The target is a SPOR domain-containing protein from Micrococcaceae, and the binder is a nanobody, numbered sequentially along its chain rather than by an antibody scheme.

Target sequence: MKAYSTQTERAYDSWEDLVAEEANGYGVVVMMQAESLKSGRPQTYSRLIGPFDDQKKARNKAAAVRRAWKRAKDRDPRIKLLGVSVEPIWPDLRFGTRD

Starting nanobody: DVQLVESGGGLVQPGGSLRLSCAASESISIILTMAWYRQGPGEQRELVAVIPSGGMTIYADSVKGRFTISRDNAKNMVYLLMSNLRPEDTAVYYCNRFLGLPWGQGTQVTVSS

Folding the sequences together gives this model.
Amino acid sequence: MKAYSTQTERAYDSWEDLVAEEANGYGVVVMMQAESLKSGRPQTYSRLIGPFDDQKKARNKAAAVRRAWKRAKDRDPRIKLLGVSVEPIWPDLRFGTRD
Amino acid sequence: DVQLVESGGGLVQPGGSLRLSCAASESISIILTMAWYRQGPGEQRELVAVIPSGGMTIYADSVKGRFTISRDNAKNMVYLLMSNLRPEDTAVYYCNRFLGLPWGQGTQVTVSS
Repeated sequence: MKAYSTQTERAYDSWEDLVAEEANGYGVVVMMQAESLKSGRPQTYSRLIGPFDDQKKARNKAAAVRRAWKRAKDRDPRIKLLGVSVEPIWPDLRFGTRD
Repeated sequence: DVQLVESGGGLVQPGGSLRLSCAASESISIILTMAWYRQGPGEQRELVAVIPSGGMTIYADSVKGRFTISRDNAKNMVYLLMSNLRPEDTAVYYCNRFLGLPWGQGTQVTVSS
């Protein structure tokens, strides 16, 4: 067996099988940085795009976001792209909630 | 792109312990799934442990019960506590986002008497 989830206490033959069973698809997280209007310090902001029901669709969207960023001529130059990440959407995600 | 730097590797005897650290160069979103990978001599890189943002942890079966992944989101750190190390754990260990590229230099762990 190749992967074990501590939350479900299940073993899987592959990491892909684990993700397919325990995650609710994929999202694309876009991470940006801009100067805070209050503090003047850099602050990180995130945007989630999705969901996508398979990893390839999410990867294609992530690539499209990166291309659009590179081609944008009228974007605010003070905003910096830190990265674009494909992320499984886990069923017990804690977006500001307890455990 | 966010830079990730691995450290804490070294030479250790079988049955020993090490703690690996992964430092992010910038604040990263706490919703990212972070992971440790390893690559042994002449082997393909393999996934070792995964930590989603919500405290759930996932392990390769070969390290279950011996390795513990954790994260400190306030410090932008990810850790891998390795105990009861075996010679087959000898590898370069890499920290990354679960589905991410590119790879850093990694940190060498060598388990040998």

The site on the target spans an N-terminal strand and loop (K2 to Q7), a helical face (W15, L18, V19, E22), a sheet surface around V29 and M31, and a strand and loop from L82 to L93. All structures here are computed, and each mutation's effect is inferred from how a model rates the predicted interface, with nothing measured. Each mutant is made from the template, the best design so far, and compared with it.

The first mutant is I58G, in CDR2, where the isoleucine rests against target W15, L18 and W90. Predicted affinity decreases sharply. The model no longer places the binder with confidence, perhaps because glycine leaves a hydrophobic gap that the neighboring side chains of this template cannot fill.

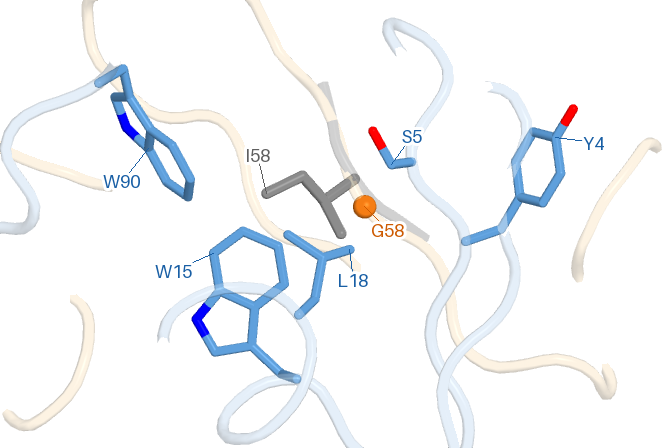
I58G beside target W15, L18 and W90, with the old side chain gray, the new one orange and target residues blue. Dashes in these pictures mark polar contacts in a single prediction; the text follows the consensus of the predictions, so the two can differ.

T33K changes a CDR1 threonine that hydrogen bonds to target E87 and W90. The result is a large decrease in predicted affinity, with no reliable binding mode. Lysine might seem a natural partner for a glutamate, but it probably cannot reproduce the short-range geometry of the threonine hydroxyl.

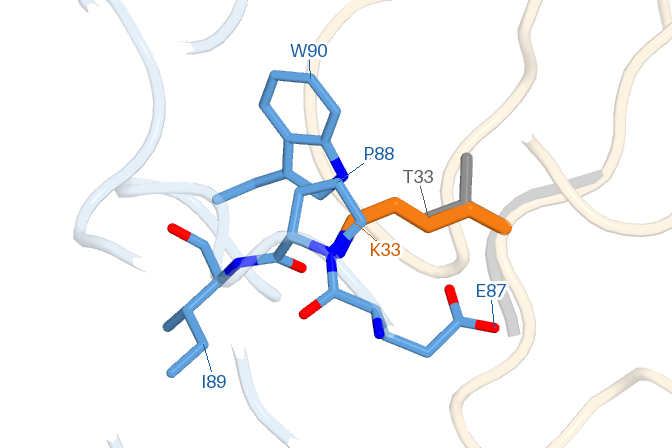
T33K overlaid on the template's pose, near target E87, P88 and W90.

V50I+Y59W enlarges two CDR2 residues. V50 touches target W15, while Y59 pairs its backbone with target Y4 and lays its ring against T6. Predicted affinity decreases greatly, and the complex becomes uncertain. Crowding is plausible, but neither mutation can be singled out.

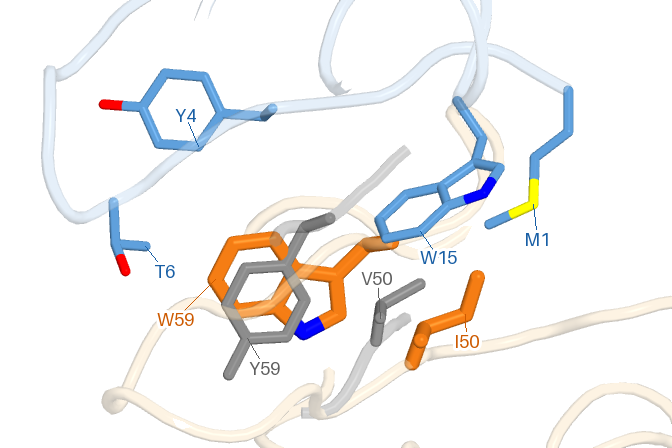
Y59W and V50I with target Y4, T6 and W15.

In T33I+G54N, the threonine bonded to target E87 and W90 is replaced along with a CDR2 glycine that has no consistent target contact. Again predicted affinity decreases steeply, leaving no dependable pose. Isoleucine keeps the branched shape of threonine but lacks its hydroxyl, a possible cause, although G54N may contribute too.

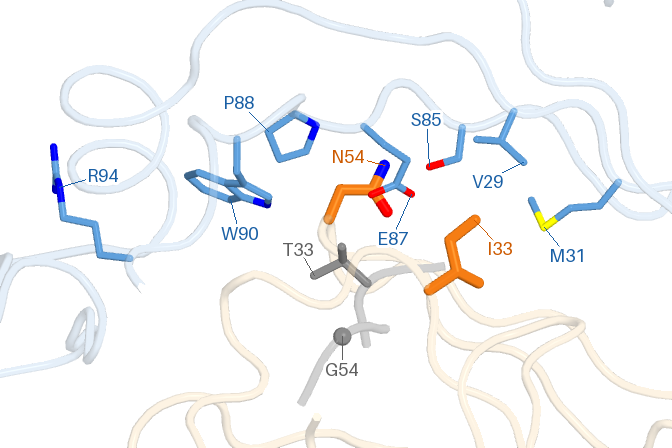
T33I and G54N with target E87, P88, W90 and R94.

Y59A+R97E+F98S alters the tyrosine beside target Y4 and T6 and two CDR3 residues: R97, which hydrogen bonds to target S85, and F98, which sits against target V19 and P88. A large decrease in predicted affinity follows, and the binder has no settled position. Removing two rings and putting a negative charge near target E87 could each be costly.

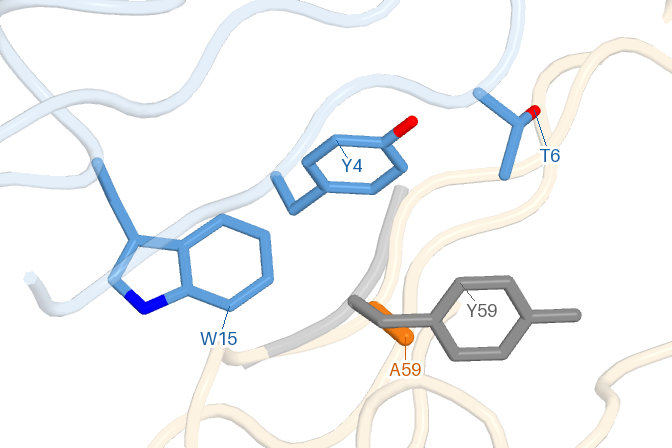
Y59A overlaid on the template's pose, with target Y4, T6 and W15.

I31G+Y59D replaces the CDR1 isoleucine that touches target V29 and the tyrosine lying on target T6. Predicted affinity decreases heavily, and no trustworthy complex emerges. Both mutations strip away nonpolar surface, at separate parts of the site, so their shares of the loss are unknown.

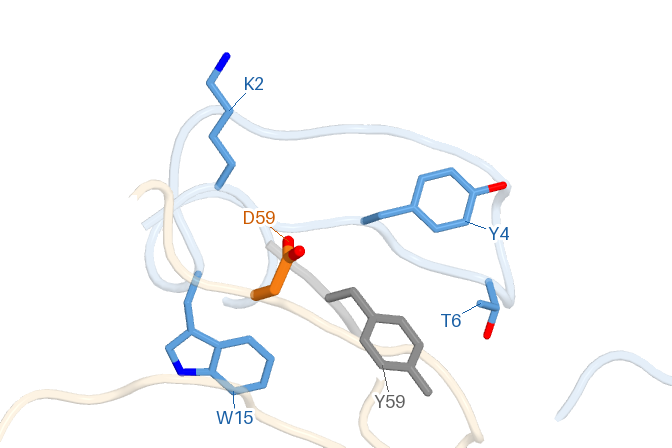
Y59D among target K2, Y4, T6 and W15.

G54M changes only the CDR2 glycine, which makes no lasting contact with the target. Predicted affinity decreases by a wide margin, and the pose becomes unreliable. Lost contacts cannot explain this. The turn may need a backbone shape that glycine adopts easily, which would also fit the earlier mutant containing G54N.

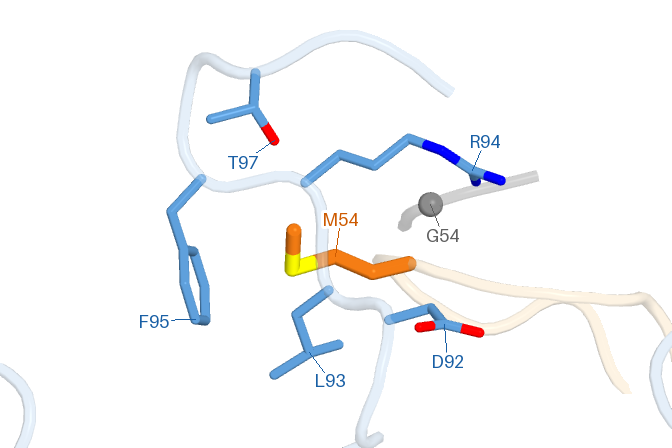
G54M overlaid on the template's pose, near target D92, L93 and R94.

M56R+I58P replaces the CDR2 methionine that lies against target Q7 and W90, and the isoleucine at target W15, L18 and W90. There is a large decrease in predicted affinity, with no convincing placement of the binder. Proline could distort the stretch where binder T57 and Y59 pair with the target backbone, though this mutant alone cannot separate the two changes.

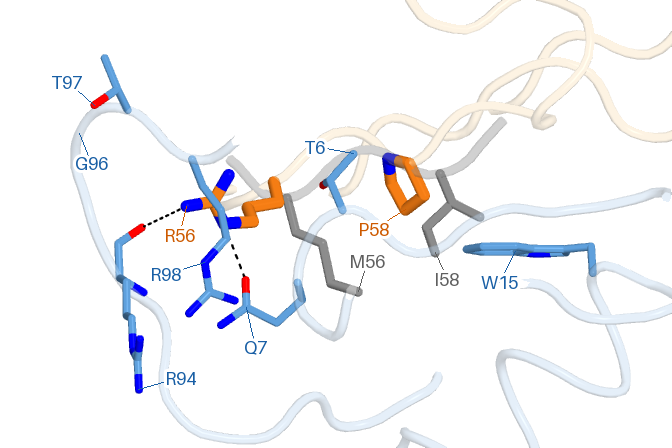
M56R and I58P with target T6, Q7, W15 and R94.

M56R is then made by itself, again replacing the methionine at target Q7 and W90. Predicted affinity increases, and this mutant becomes the template. The arginine keeps both contacts, reaches target P91 and forms salt bridges with target E22 and D92. Elsewhere, binder S29 gains a hydrogen bond to target S46, and binder I31 reaches target L93. Arginine seems suited to this spot because its long stem preserves the packing while its charged tip meets the acidic rim. The previous loss therefore points to I58P.

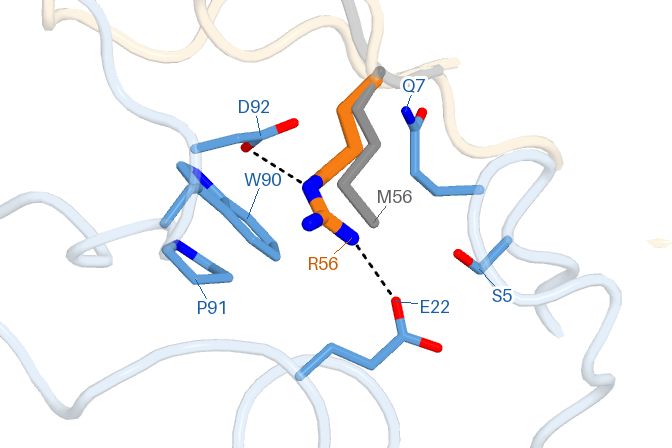
M56R with target Q7, E22, W90, P91 and D92.

I58G is made on the template that now carries R56, removing the side chain that meets target W15, L18 and W90. Predicted affinity decreases sharply, and the model cannot settle on a complex. The new salt bridges apparently do not make up for the missing hydrophobic packing.

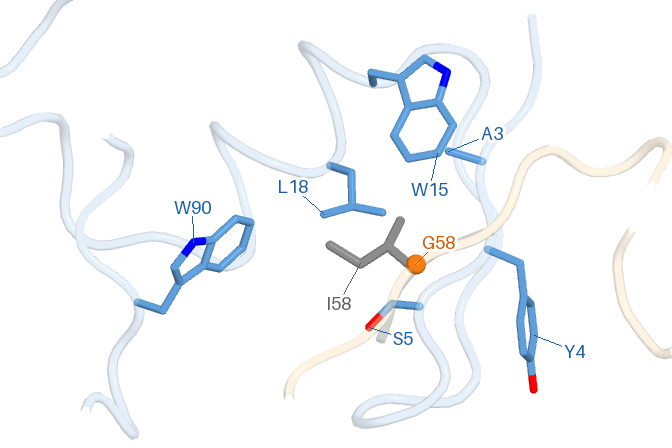
I58G overlaid on the template's pose, with target W15, L18 and W90.

I30H+R56I changes a CDR1 residue that only grazes target R98, and the arginine paired with target E22 and D92. The decrease in predicted affinity is large. H30 finds no steady partner, and I56 touches only target Q7, giving up the salt bridges and the packing on W90 and P91. CDR1 also loses its hold on target S46, L93 and F95. The loss of arginine's reach and charge is the likelier cause, though I30H is not tested alone.

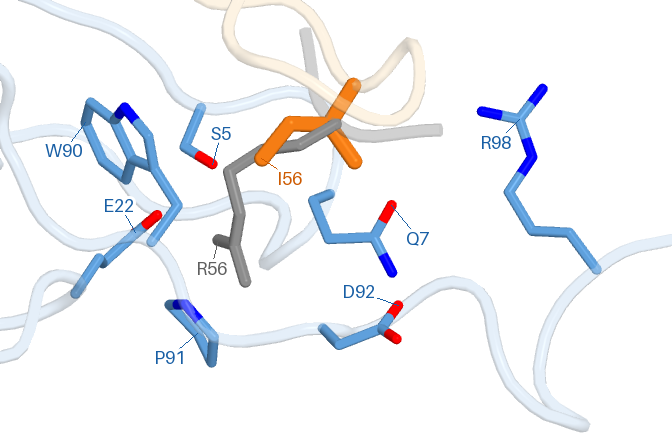
R56I with target Q7, E22, W90 and D92.

S53F+I58T alters a CDR2 serine that brushes target L93, together with the isoleucine against target W15, L18 and W90. Predicted affinity decreases greatly, and the binding mode is left in doubt. Threonine may cover that hydrophobic patch poorly in this template, or phenylalanine may crowd the turn.

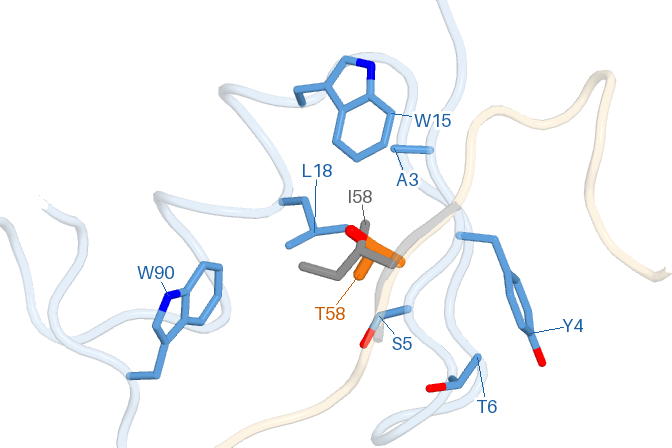
I58T overlaid on the template's pose, with target W15, L18 and W90.

I31Y+G55F+Y59Q changes the isoleucine touching target V29, L93 and F95, a glycine in faint contact with target Q7, and the tyrosine at target Y4 and T6. Predicted affinity decreases. Y31 keeps V29 and L93 and trades F95 for target S46 and L48, F55 merely skims target D92, and Q59 retains the tyrosine's contacts. Binder S29 and R97 stop packing against target M31 and S85, respectively. The larger rings may shift the loops, but the contacts identify no single cause.

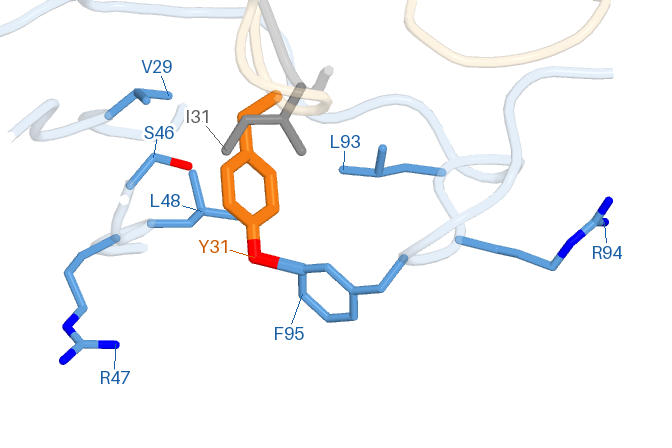
I31Y with target V29, S46, L48, L93 and F95.

L32I+V50M+P52A makes three nonpolar swaps. L32 lies against target V29, M31 and E87, V50 against target W15, and P52 against target W90. Predicted affinity increases, and all three mutations pass into the template. Each new residue keeps the same partners, while binder S29 and I31 lose their packing on target M31 and F95, respectively. The contacts do not explain the gain. A subtly better fit around the two tryptophans is possible, but no one mutation can take the credit.

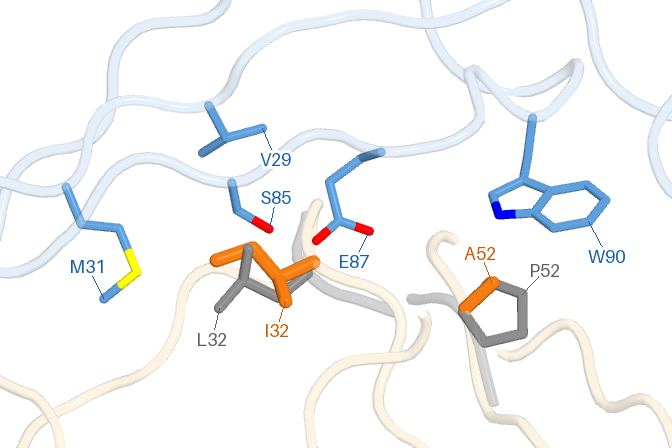
L32I and P52A with target V29, M31, E87 and W90.

Y59V replaces the tyrosine that pairs with the backbone of target Y4 and covers T6. Predicted affinity decreases. Valine keeps the backbone hydrogen bond but packs against Y4 instead of T6. This isolated change suggests that the side chain matters beyond strand pairing, consistent with the losses in every other mutant that replaces Y59.

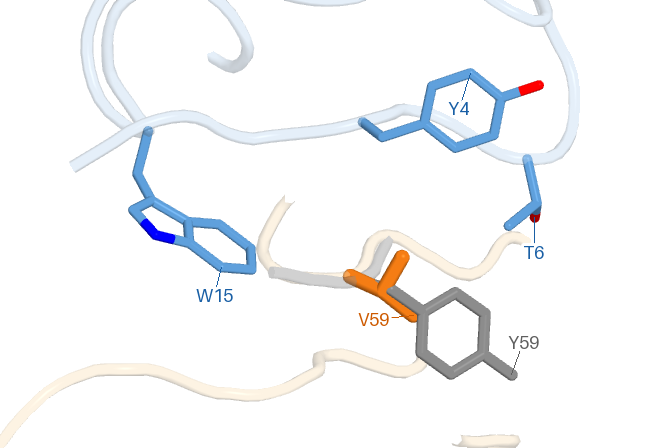
Y59V with target Y4, T6 and W15.

R97Y changes the CDR3 arginine, which in this template rests against target S85. Predicted affinity is essentially unchanged, and the template keeps R97. Tyrosine touches both S85 and target M31, while binder R56 loses contact with target P91. A positive charge seems dispensable here, at least when another large side chain covers the surface.

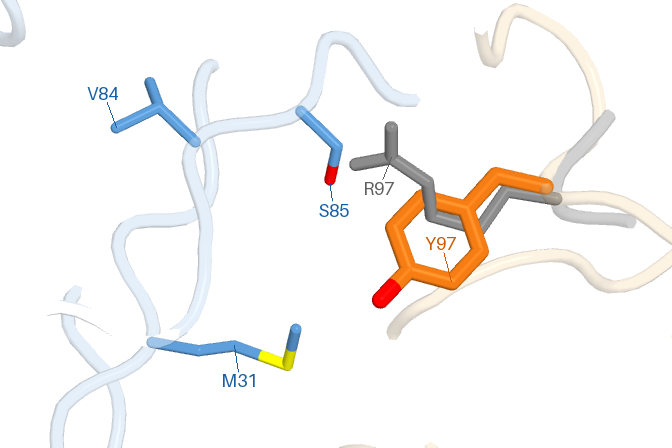
R97Y with target M31, V84 and S85.

E26Y+T33L replaces two CDR1 hydrogen bonders. E26 bonds to target Q33 and touches L82, while T33 bonds to target W90 and makes a backbone hydrogen bond with E87. Predicted affinity decreases. Y26 keeps only the L82 contact, and L33 packs against target P88 without either bond. In CDR3, F98 loses target V19 and P88, and L99 loses target V86. Leucine may be displacing that loop, and the outcome fits the other replacements of T33, though E26Y could share responsibility.

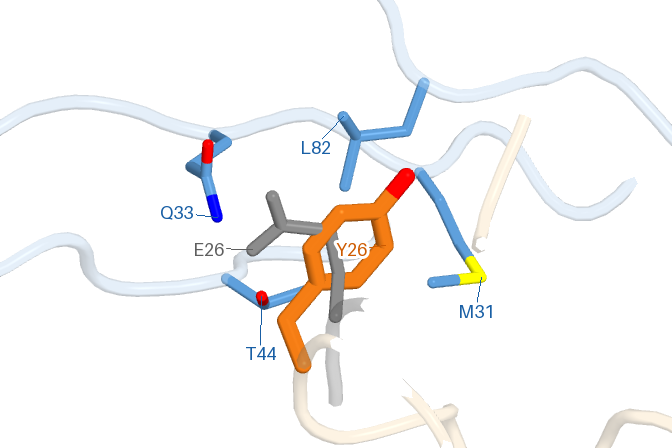
E26Y with target M31, Q33, T44 and L82.

S27T+I58G changes a CDR1 serine that lightly touches target M31 and T44, and the isoleucine packed against target W15, L18 and W90. Predicted affinity increases, and the mutant becomes the template. T27 remains marginal, and G58 only brushes target Y4, S5 and W15. However, binder M50 now reaches target W90, binder L47 gains a backbone hydrogen bond with target W15, and binder R97 bonds to the backbone of target V86. Unlike the earlier I58G mutants, this one has I32, M50 and A52, and the flexible methionine may take over part of the isoleucine's packing. That remains an inference, since S27T is not tested separately.

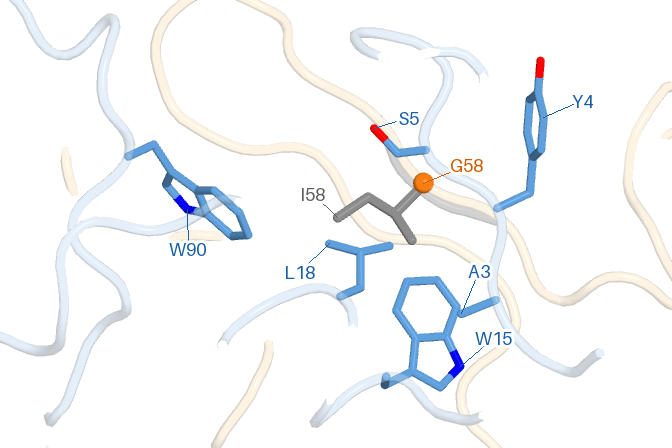
I58G with target Y4, S5, W15, L18 and W90.

This is the best design overall. It carries S27T+L32I+V50M+P52A+M56R+I58G, has a confidently modelled interface, and shows a large increase in predicted affinity over the starting nanobody.

Final nanobody: DVQLVESGGGLVQPGGSLRLSCAASETISIIITMAWYRQGPGEQRELVAMIASGGRTGYADSVKGRFTISRDNAKNMVYLLMSNLRPEDTAVYYCNRFLGLPWGQGTQVTVSS

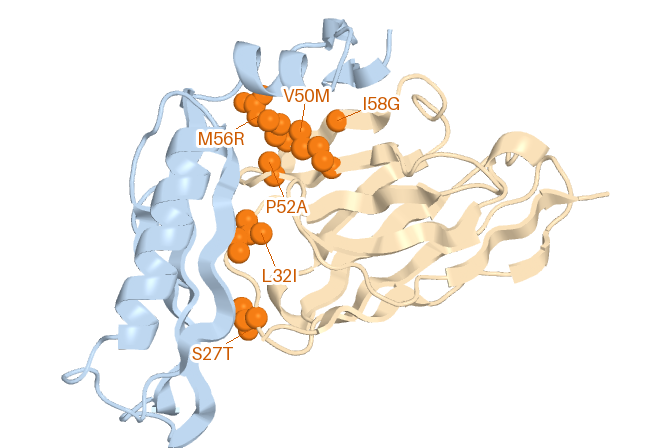
The final complex, with the target pale blue, the binder pale orange and side chains that differ from the start shown as orange spheres.

The predictions favor a binder that covers target W15 and W90 with nonpolar side chains and meets the adjoining E22 and D92 with a long, positive one. Binder R56 is the only gain traced to a single mutation. The tryptophans can be covered by binder I58 or, in the final setting, by M50 with help from A52 and L47, so these positions are best considered together. Binder T57 and Y59 pair with the target's N-terminal backbone, and tyrosine is preferred at 59. Position 33 favors a small hydroxyl side chain beside target E87 and W90. Aliphatic residues at binder 31 and 32 cover the surface around target V29, and hydrophobic F98 and L99 flank target P88, although none of these is tested alone. Position 97 accepts arginine or tyrosine.

The same predictions argue against replacing binder G54, putting lysine or a hydrophobic residue at 33, shortening and neutralizing R56, or placing proline at 58. Shrinking I58 is disfavored with the original V50 and P52 beside it, and is favored only in the design where M50 also reaches target W90.